Designing a nanobody against a response regulator receiver protein

The starting design is a nanobody that rests its CDR3 loop on a response regulator receiver protein from Candidatus Koribacter versatilis. All structures and binding outcomes here are computed predictions, with no experimental measurement behind them.

Target: MSKQPKILFVEDSIFFRKAVTQTLTNEGFEVQTAATGEEALQRAQNETPDMILLDMMLPRLDGMMVLRILRSGEKTRNIPVIVLSGNAMERDRATAQKLGISHYFRKDASPITELVTTMRAMLGVVA

Starting nanobody: QVQLVESGGGLVQAGGSLRLSCAASGRTSSIKAMGWFRQAPGKEREFVAAINWSSGSTYYADSVKGRFTISRDNAKNTVYLQMNSLKPEDTAVYYCAASQFDREPTTSLLYPYWGQGTQVTVSS

This is the structural model for those sequences.
């Protein structure tokens, strides 16, 4: 029996966080959440998830800053990151790509099935 | 587990009308919202219309307001999209989607169930 991939899902919206977590858990992922950038950095450092789903719109410490800090940390710099964005600004996508994200998904354009397929491919998990 | 099957697509002249249908089967009692999204060649998929299953509240993208009408038939677990005054820019593959969530019906990431899509082509 293969080990469940551990996902850190960073999202400040209570409803969106719960809804996506439910779907990802049903798809076989172990999901931990963070509501703020500060919490995300603490959990990534302490729990070393297999992958981070990072919402760019976070209070105080935004997702781009979280990404920069993750990439500077010895324990966290190589964790795969998928960015979720509610607004597809080309400038933000390009900056995130320079910081080594694996994928960039728009919340309002991407079906969750494509997100799950991408996550499985990145983690080497067969459906 | 929910399966969705779209029908009603086709070729129509600008100014014409089409009616799309989407029938749901499987665990349909869990459905709280159904909607339509579309994807034109070379473009990202975009929200078109959605309906809250219990309340009947409807939601439309600005680009289709006044021309498209979403409706439902609860007995048949079917949602319809009446598309009037069609324009060439409405040309796309139209996808039906269903969700167990009754909030944020315009957000595609909240829809775990999707149909295969039906082509709508509007000629000038």
């Amino acid at each position: 029996m293969s080990k469940q991939p551990k996902i850190l899902f960073v999202e400040d919206s209570i409803f969106f966080r719960k809804a996506v977590t439910q779907t990802l858990t049903n798809e076989g992922f172990e999901v931990q959440t963070a509501a703020t950038g500060e919490e995300a950095l603490q959990r990534a450092q302490n729990e070393t998830p297999d992958m981070i789903l990072l919402d760019m719109m976070l209070p105080r410490l935004d997702g781009m800053m979280v990404l920069r800090i993750l990439r500077s940390g010895e324990k966290t710099r190589n964790i795969p990151v998928i960015v979720l964005s509610g607004n597809a600004m080309e400038r933000d996508r390009a900056t995130a790509q320079k910081l080594g994200i694996s994928h960039y998904f728009r919340k309002d354009a991407s079906p969750i099935t494509e997100l799950v397929t991408t996550m499985r491919a990145m983690l080497g998990v067969v459906a | 587990q929910v399966q969705l099957v779209e029908s009603g697509g086709g070729l129509v002249q600008a100014g014409g009308s089409l009616r799309l249908s989407c029938a749901a089967s499987g665990r349909t009692s869990s459905i709280k919202a159904m909607g339509w999204f579309r994807q034109a060649p070379g473009k990202e998929r975009e929200f078109v219309a959605a309906i809250n299953w219990s309340s009947g509240s409807t939601y439309y993208a600005d680009s289709v307001k006044g021309r498209f009408t979403i409706s439902r038939d609860n007995a048949k677990n079917t949602v319809y999209l009446q598309m009037n005054s069609l324009k060439p820019e409405d040309t796309a593959v139209y996808y039906c989607a269903a969700s167990q969530f009754d909030r944020e019906p315009t957000t595609s990431l909240l829809y775990p169930y999707w149909g295969q899509g039906t082509q709508v082509t509007v000629s000038s």

Numbering runs sequentially along each chain, not by an antibody scheme. In CDR3, Phe101, Arg103, Glu104 and Leu110 gather around the target's Phe15, which lies on a helix. Binder Thr107, Ser108 and Leu109 follow the target loop from Lys107 to Ser110. From the framework, Glu44 forms salt bridges with target Arg93 and Arg106, and Trp114 rests against target Pro111. Each trial alters the best binder so far, called the reference.

1. Q: What does Arg103Glu do to the starting design? A: It is predicted to weaken binding greatly. Arg103 lies against target Phe15, and the variant cannot be placed reliably on the target. Arginine can pair favorably with an aromatic ring, so the starting interface may depend on that contact.

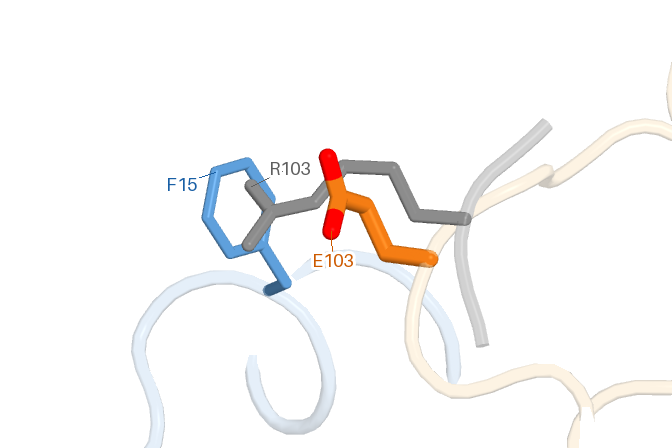
Arg103Glu beside target Phe15, with the old side chain in gray, the new in orange and the target in blue. The close-ups each come from a single predicted structure, whose polar contacts are dashed; the text counts only contacts that most of the models share.

2. Q: How does Leu109Tyr fare? A: The variant is predicted to bind worse. Leu109 sits among target Phe16, Ile112 and Leu115, and its backbone hydrogen-bonds to that of target Lys107. Tyrosine's placement is uncertain, but these nonpolar surroundings may be a poor home for its hydroxyl group.

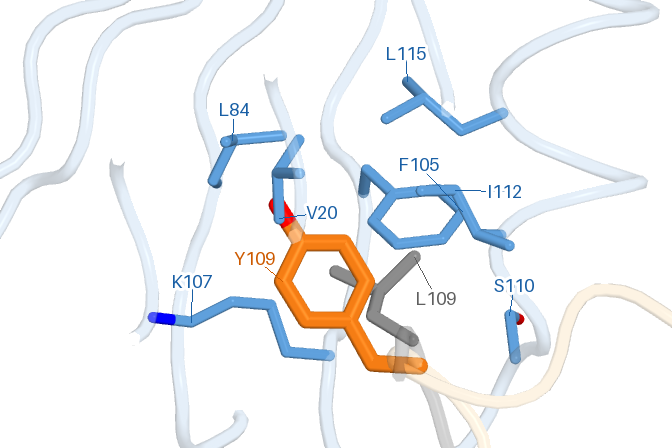
Leu109Tyr with target Val20, Leu84, Phe105, Ile112 and Leu115.

3. Q: What follows from Thr107Asp? A: Predicted binding is much weaker. Binder Thr107 leans on target Lys107, which might seem to invite a negative charge, yet no dependable complex emerges with aspartate. A nearby lysine does not guarantee a useful salt bridge.

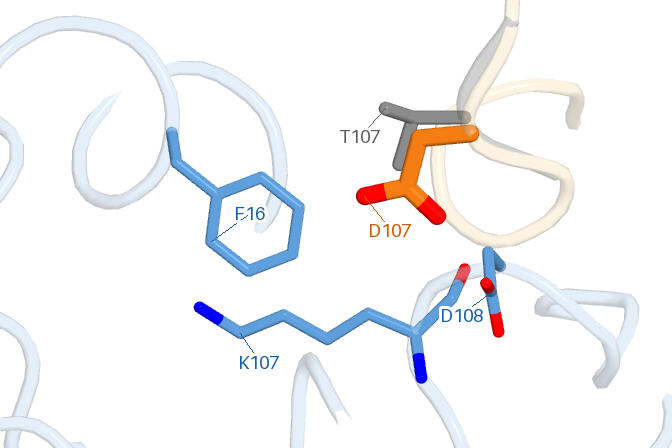
Thr107Asp overlaid on the reference pose, with target Phe16, Lys107 and Asp108.

4. Q: Does Leu110Phe help or hurt? A: It is predicted to weaken binding sharply. Leu110 fits against target Phe15 and Phe16. A larger, rigid ring may crowd that aromatic pair, although the variant's position is too uncertain to show a clash.

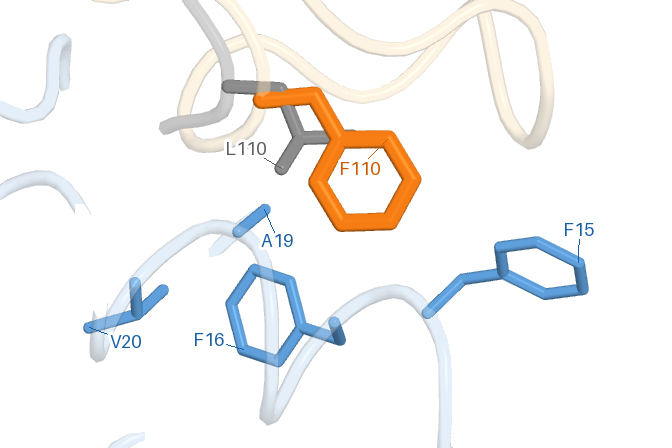
Leu110Phe with target Phe15, Phe16, Ala19 and Val20.

5. Q: What is the effect of Glu104Asp/Thr107Ile/Leu110Phe? A: This design is predicted to bind far worse. The original side chains touch target Phe15, Phe16 and Lys107, while their replacements have no trustworthy placement. Leu110Phe is damaging alone and could account for the loss, so the other substitutions cannot be judged.

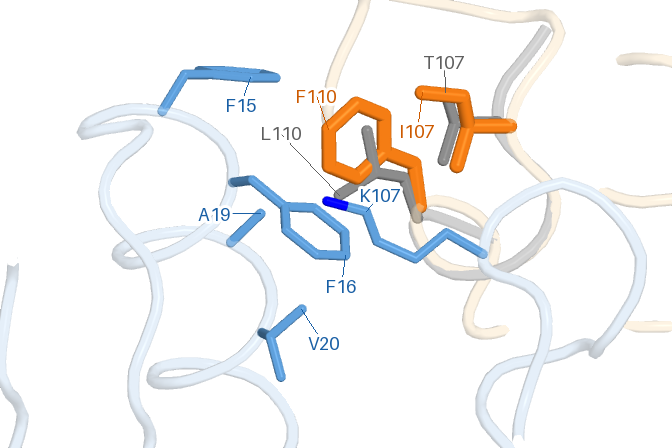
Leu110Phe and Thr107Ile with target Phe15, Phe16, Ala19, Val20 and Lys107.

6. Q: What happens with Tyr111Arg? A: Binding is predicted to weaken substantially. Tyr111, in CDR3, only grazes target Ile112, and the arginine variant has no clear binding arrangement. So faint a contact does not explain so large a loss.

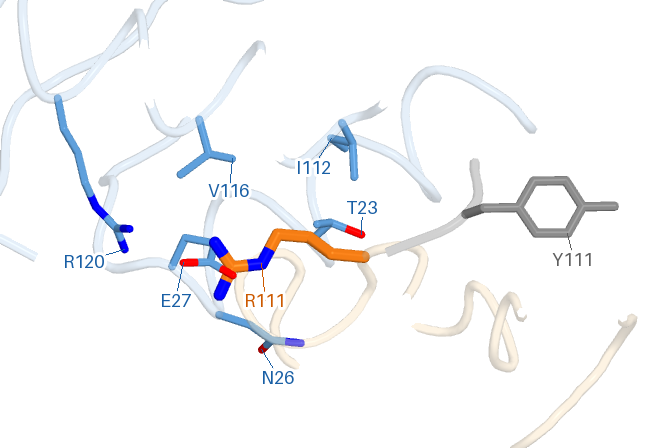
Tyr111Arg overlaid on the reference pose, with target Thr23, Glu27, Ile112 and Arg120.

7. Q: How does Thr107Asn/Ser108Ile/Pro112Leu compare with the reference? A: It is predicted to bind much worse. In the reference, Thr107 touches target Lys107, Ser108 hydrogen-bonds to the target loop's backbone, and Pro112 brushes target Thr23, Ile112 and Thr113. The new contacts cannot be read with confidence, and no single substitution can be blamed.

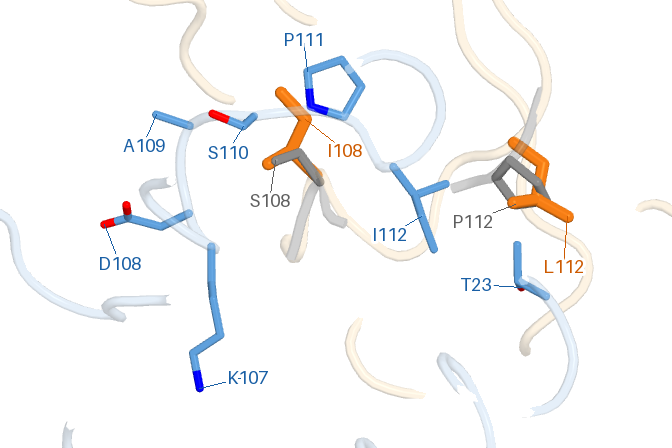
Ser108Ile and Pro112Leu with target Thr23 and the stretch from Lys107 to Ile112.

8. Q: What does Tyr111Gly do? A: It is predicted to weaken binding severely. Glycine removes the side chain that skims target Ile112, and the complex becomes poorly defined. Since arginine also fares badly here, the tyrosine may help hold CDR3 in shape.

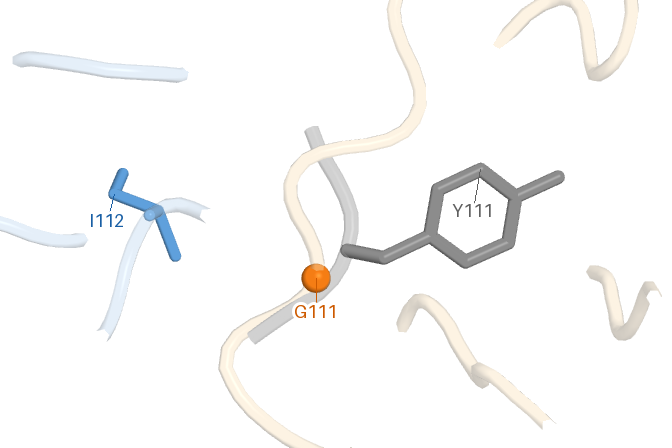
Tyr111Gly overlaid on the reference pose, with target Ile112.

9. Q: What comes of Leu109Phe? A: It is predicted to strengthen binding, and the variant becomes the reference. Phenylalanine keeps leucine's contacts, including the backbone hydrogen bond to target Lys107, and also reaches target Leu84, Phe105 and Pro111. The ring probably fills this hydrophobic pocket more completely. Tyrosine differs only by a hydroxyl, which supports the idea that the polar group, more than the size, is the trouble in trial 2.

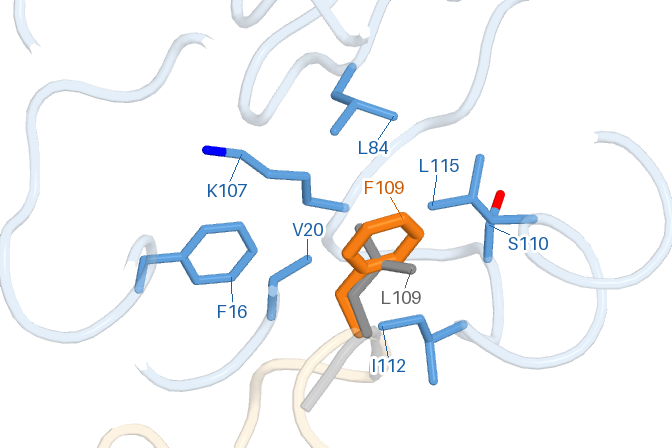
Leu109Phe with target Phe16, Val20, Leu84, Ile112 and Leu115.

10. Q: How does Ser108Ile fare on the new reference? A: The design is predicted to bind better, and the substitution is kept. Serine's hydrogen bonds to the backbone of target Lys107, Ala109 and Ser110 give way to isoleucine packing along target Asp108 through Pro111. Binder Phe109 trades target Leu84 for Val20, and its backbone hydrogen bond moves from target Lys107 to Ile112. Binder Glu44 loses touch with target Ala109. The new packing and reseated neighbor seem to outweigh the lost bonds, so the result of trial 7 may reflect its other substitutions or the absence of Phe109.

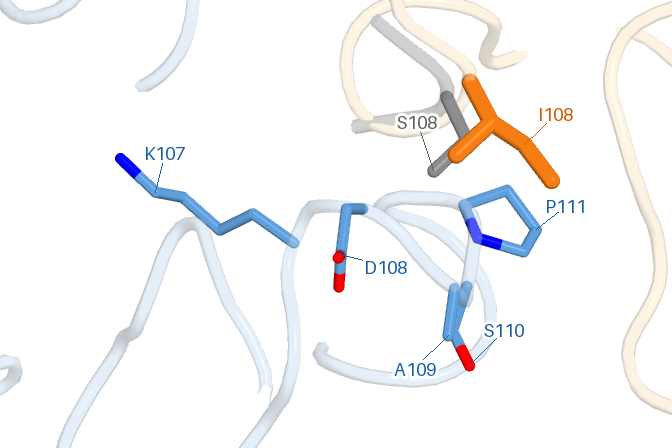
Ser108Ile with target Lys107, Asp108, Ala109, Ser110 and Pro111.

11. Q: What is the result of Arg103Glu/Pro105Ile/Pro112Leu? A: Together they are predicted to strengthen binding, and all three carry forward. Glu103 lies against target Phe15 as arginine did. Ile105, like the proline, makes no lasting target contact, and Leu112 only brushes target Thr23, Ile112 and Thr113. Elsewhere, binder Glu104 picks up contact with target Phe15, and binder Leu110 with target Ala19. Replacing the prolines may let CDR3 settle differently, though no substitution can be credited alone. Compared with trial 1, the effect of Arg103Glu appears to depend on the surrounding loop.

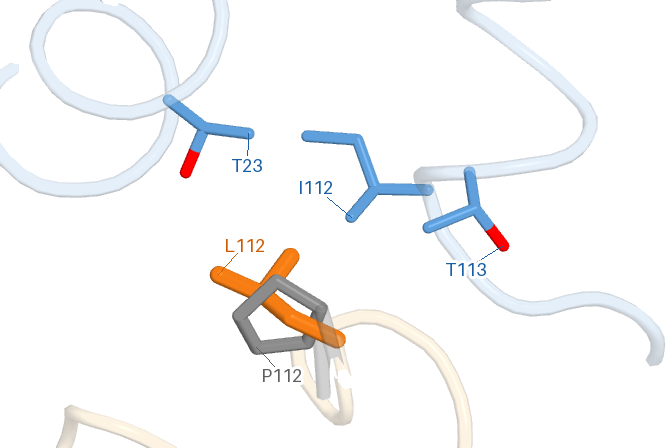
Pro112Leu with target Thr23, Ile112 and Thr113.

12. Q: How does Phe101Leu/Glu103Lys/Leu112Phe perform? A: It is predicted to bind far worse. Leu101 retains target Phe15 and Ala19 but misses Gln22, Lys103 still meets target Phe15, and Phe112 now presses against target Thr23 and Ile112. Binder Leu110 loses target Ala19. Thinner coverage of the helix may outweigh the added contact, but the individual effects cannot be separated.

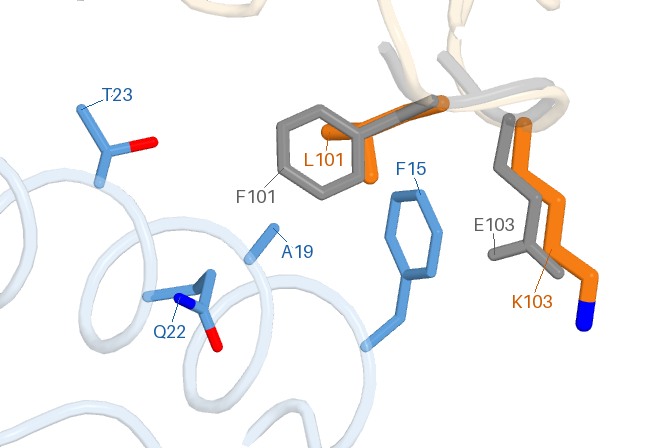
Phe101Leu and Glu103Lys with target Phe15, Ala19, Gln22 and Thr23.

13. Q: What does Phe101Ile do by itself? A: It is predicted to weaken binding greatly. Phe101 spans target Phe15, Ala19 and Gln22 on successive helical turns, whereas isoleucine reaches only Ala19. Being hydrophobic is apparently not enough here, and a broad, flat ring seems better suited to this face of the helix.

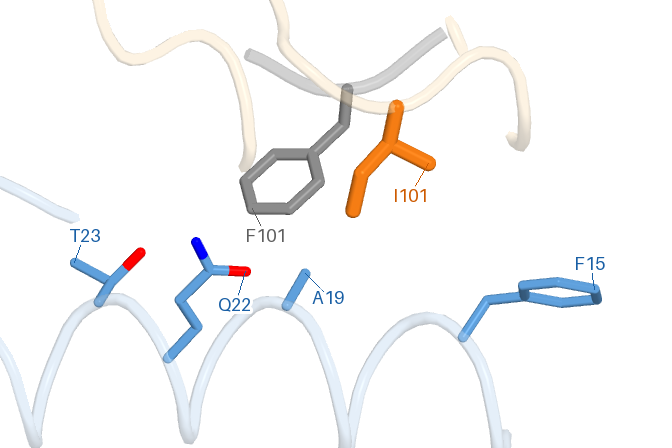
Phe101Ile with target Phe15, Ala19, Gln22 and Thr23.

14. Q: What follows from Phe101Leu/Ile108Phe/Leu110Ala? A: Much worse binding is predicted. Phe101 and Leu110 cover the target helix around Phe15, and Ile108 lines the target loop, but the variant finds no convincing fit. Shrinking the helix-facing side chains while enlarging the loop-facing one may spoil the match in shape, with each one's share unknown.

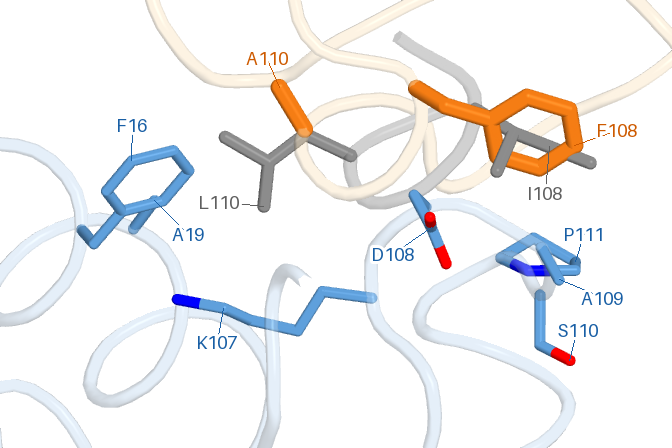
Ile108Phe and Leu110Ala with target Phe16, Ala19 and Lys107 through Pro111.

15. Q: What is the effect of Leu110Val? A: Predicted binding is essentially unchanged, and the reference keeps leucine. Valine holds on to target Phe15 but gives up Phe16 and Ala19, while binder Leu112 settles against target Ile112. Either that gain offsets the losses or the lost contacts contribute little. This position seems to accept a modest trim more readily than the ring tried in trial 4.

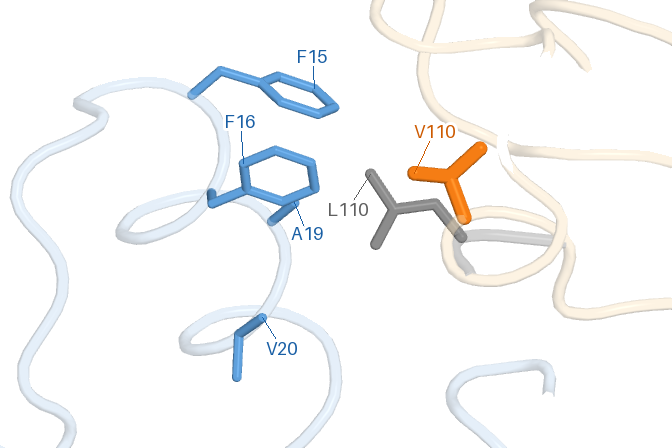
Leu110Val with target Phe15, Phe16, Ala19 and Val20.

16. Q: What happens when Phe109Leu restores the starting residue? A: The variant is predicted to bind much worse. Leucine makes backbone hydrogen bonds with target Lys107 and Ile112 and touches both, but loses the ring's contacts with target Phe16, Val20, Phe105 and Leu115. Binder Leu110 also parts from target Ala19, and new contacts by binder Glu44 and Thr107 do not compensate. Filling the pocket appears to matter more than extra backbone bonding.

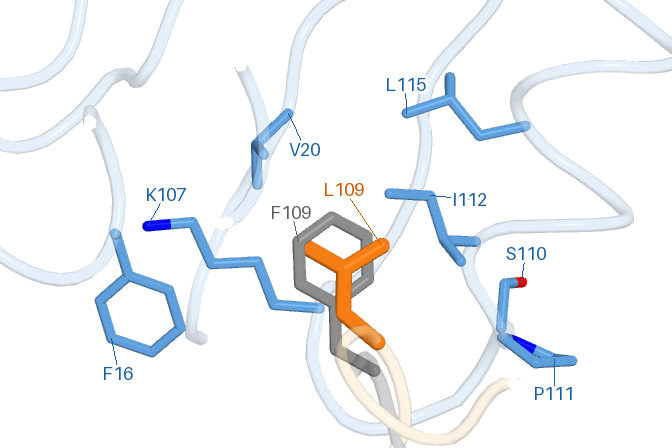
Phe109Leu with target Phe16, Val20, Lys107, Ile112 and Leu115.

17. Q: How does Ile108Leu/Leu110Met/Tyr111Pro fare? A: It is predicted to weaken binding sharply. In the reference, Ile108 follows the target loop, Leu110 meets the helix, and Tyr111 just reaches target Pro111. The variant's contacts are too uncertain to describe. Losing the tyrosine is a plausible cause given trials 6 and 8, but the other substitutions may contribute.

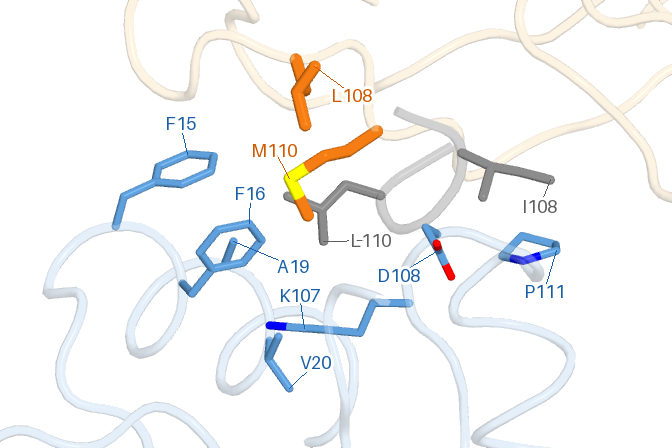
Leu110Met and Ile108Leu overlaid on the reference pose, with target Phe15, Phe16, Ala19, Asp108 and Pro111.

The best design comes from trial 11. It carries Arg103Glu/Pro105Ile/Ser108Ile/Leu109Phe/Pro112Leu, has a confidently modelled interface, and is predicted to bind far better than the start.

Final nanobody: QVQLVESGGGLVQAGGSLRLSCAASGRTSSIKAMGWFRQAPGKEREFVAAINWSSGSTYYADSVKGRFTISRDNAKNTVYLQMNSLKPEDTAVYYCAASQFDEEITTIFLYLYWGQGTQVTVSS

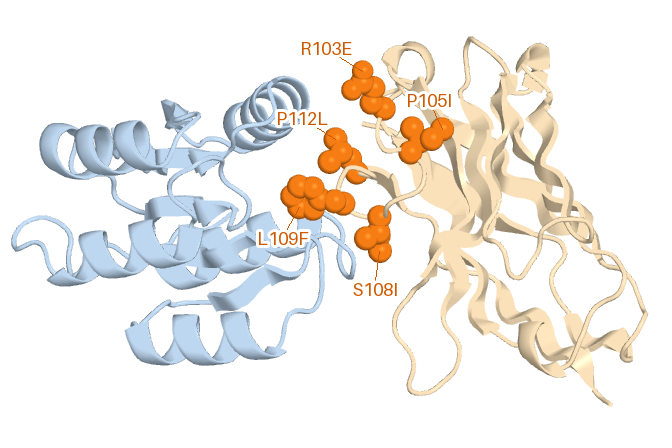
The final complex, with the target in pale blue, the binder in pale orange and the side chains that differ from the start as orange spheres.

For this target, the predictions favor a CDR3 that lays well-fitted hydrophobic side chains across the helices and the adjoining loop. Binder position 109 does best with phenylalanine, which reaches target Phe16, Val20, Phe105, Ile112 and Leu115. Position 101 favors phenylalanine along target Phe15, Ala19 and Gln22, and position 108 favors isoleucine against the loop from Asp108 to Pro111. Position 110 suits leucine or valine beside target Phe15. Around this core, binder Glu103 and Glu104 also touch Phe15, while the unvaried framework residues Glu44 and Trp114 supply a salt bridge to target Arg106 and packing against target Pro111.

The predictions argue against leucine or tyrosine at binder position 109, a smaller aliphatic residue at 101, phenylalanine at 110 and aspartate at 107. They also favor keeping Tyr111, however little it touches the target. The binder's Glu103, Ile105 and Leu112 are supported only as a set, in a loop that already holds Ile108 and Phe109.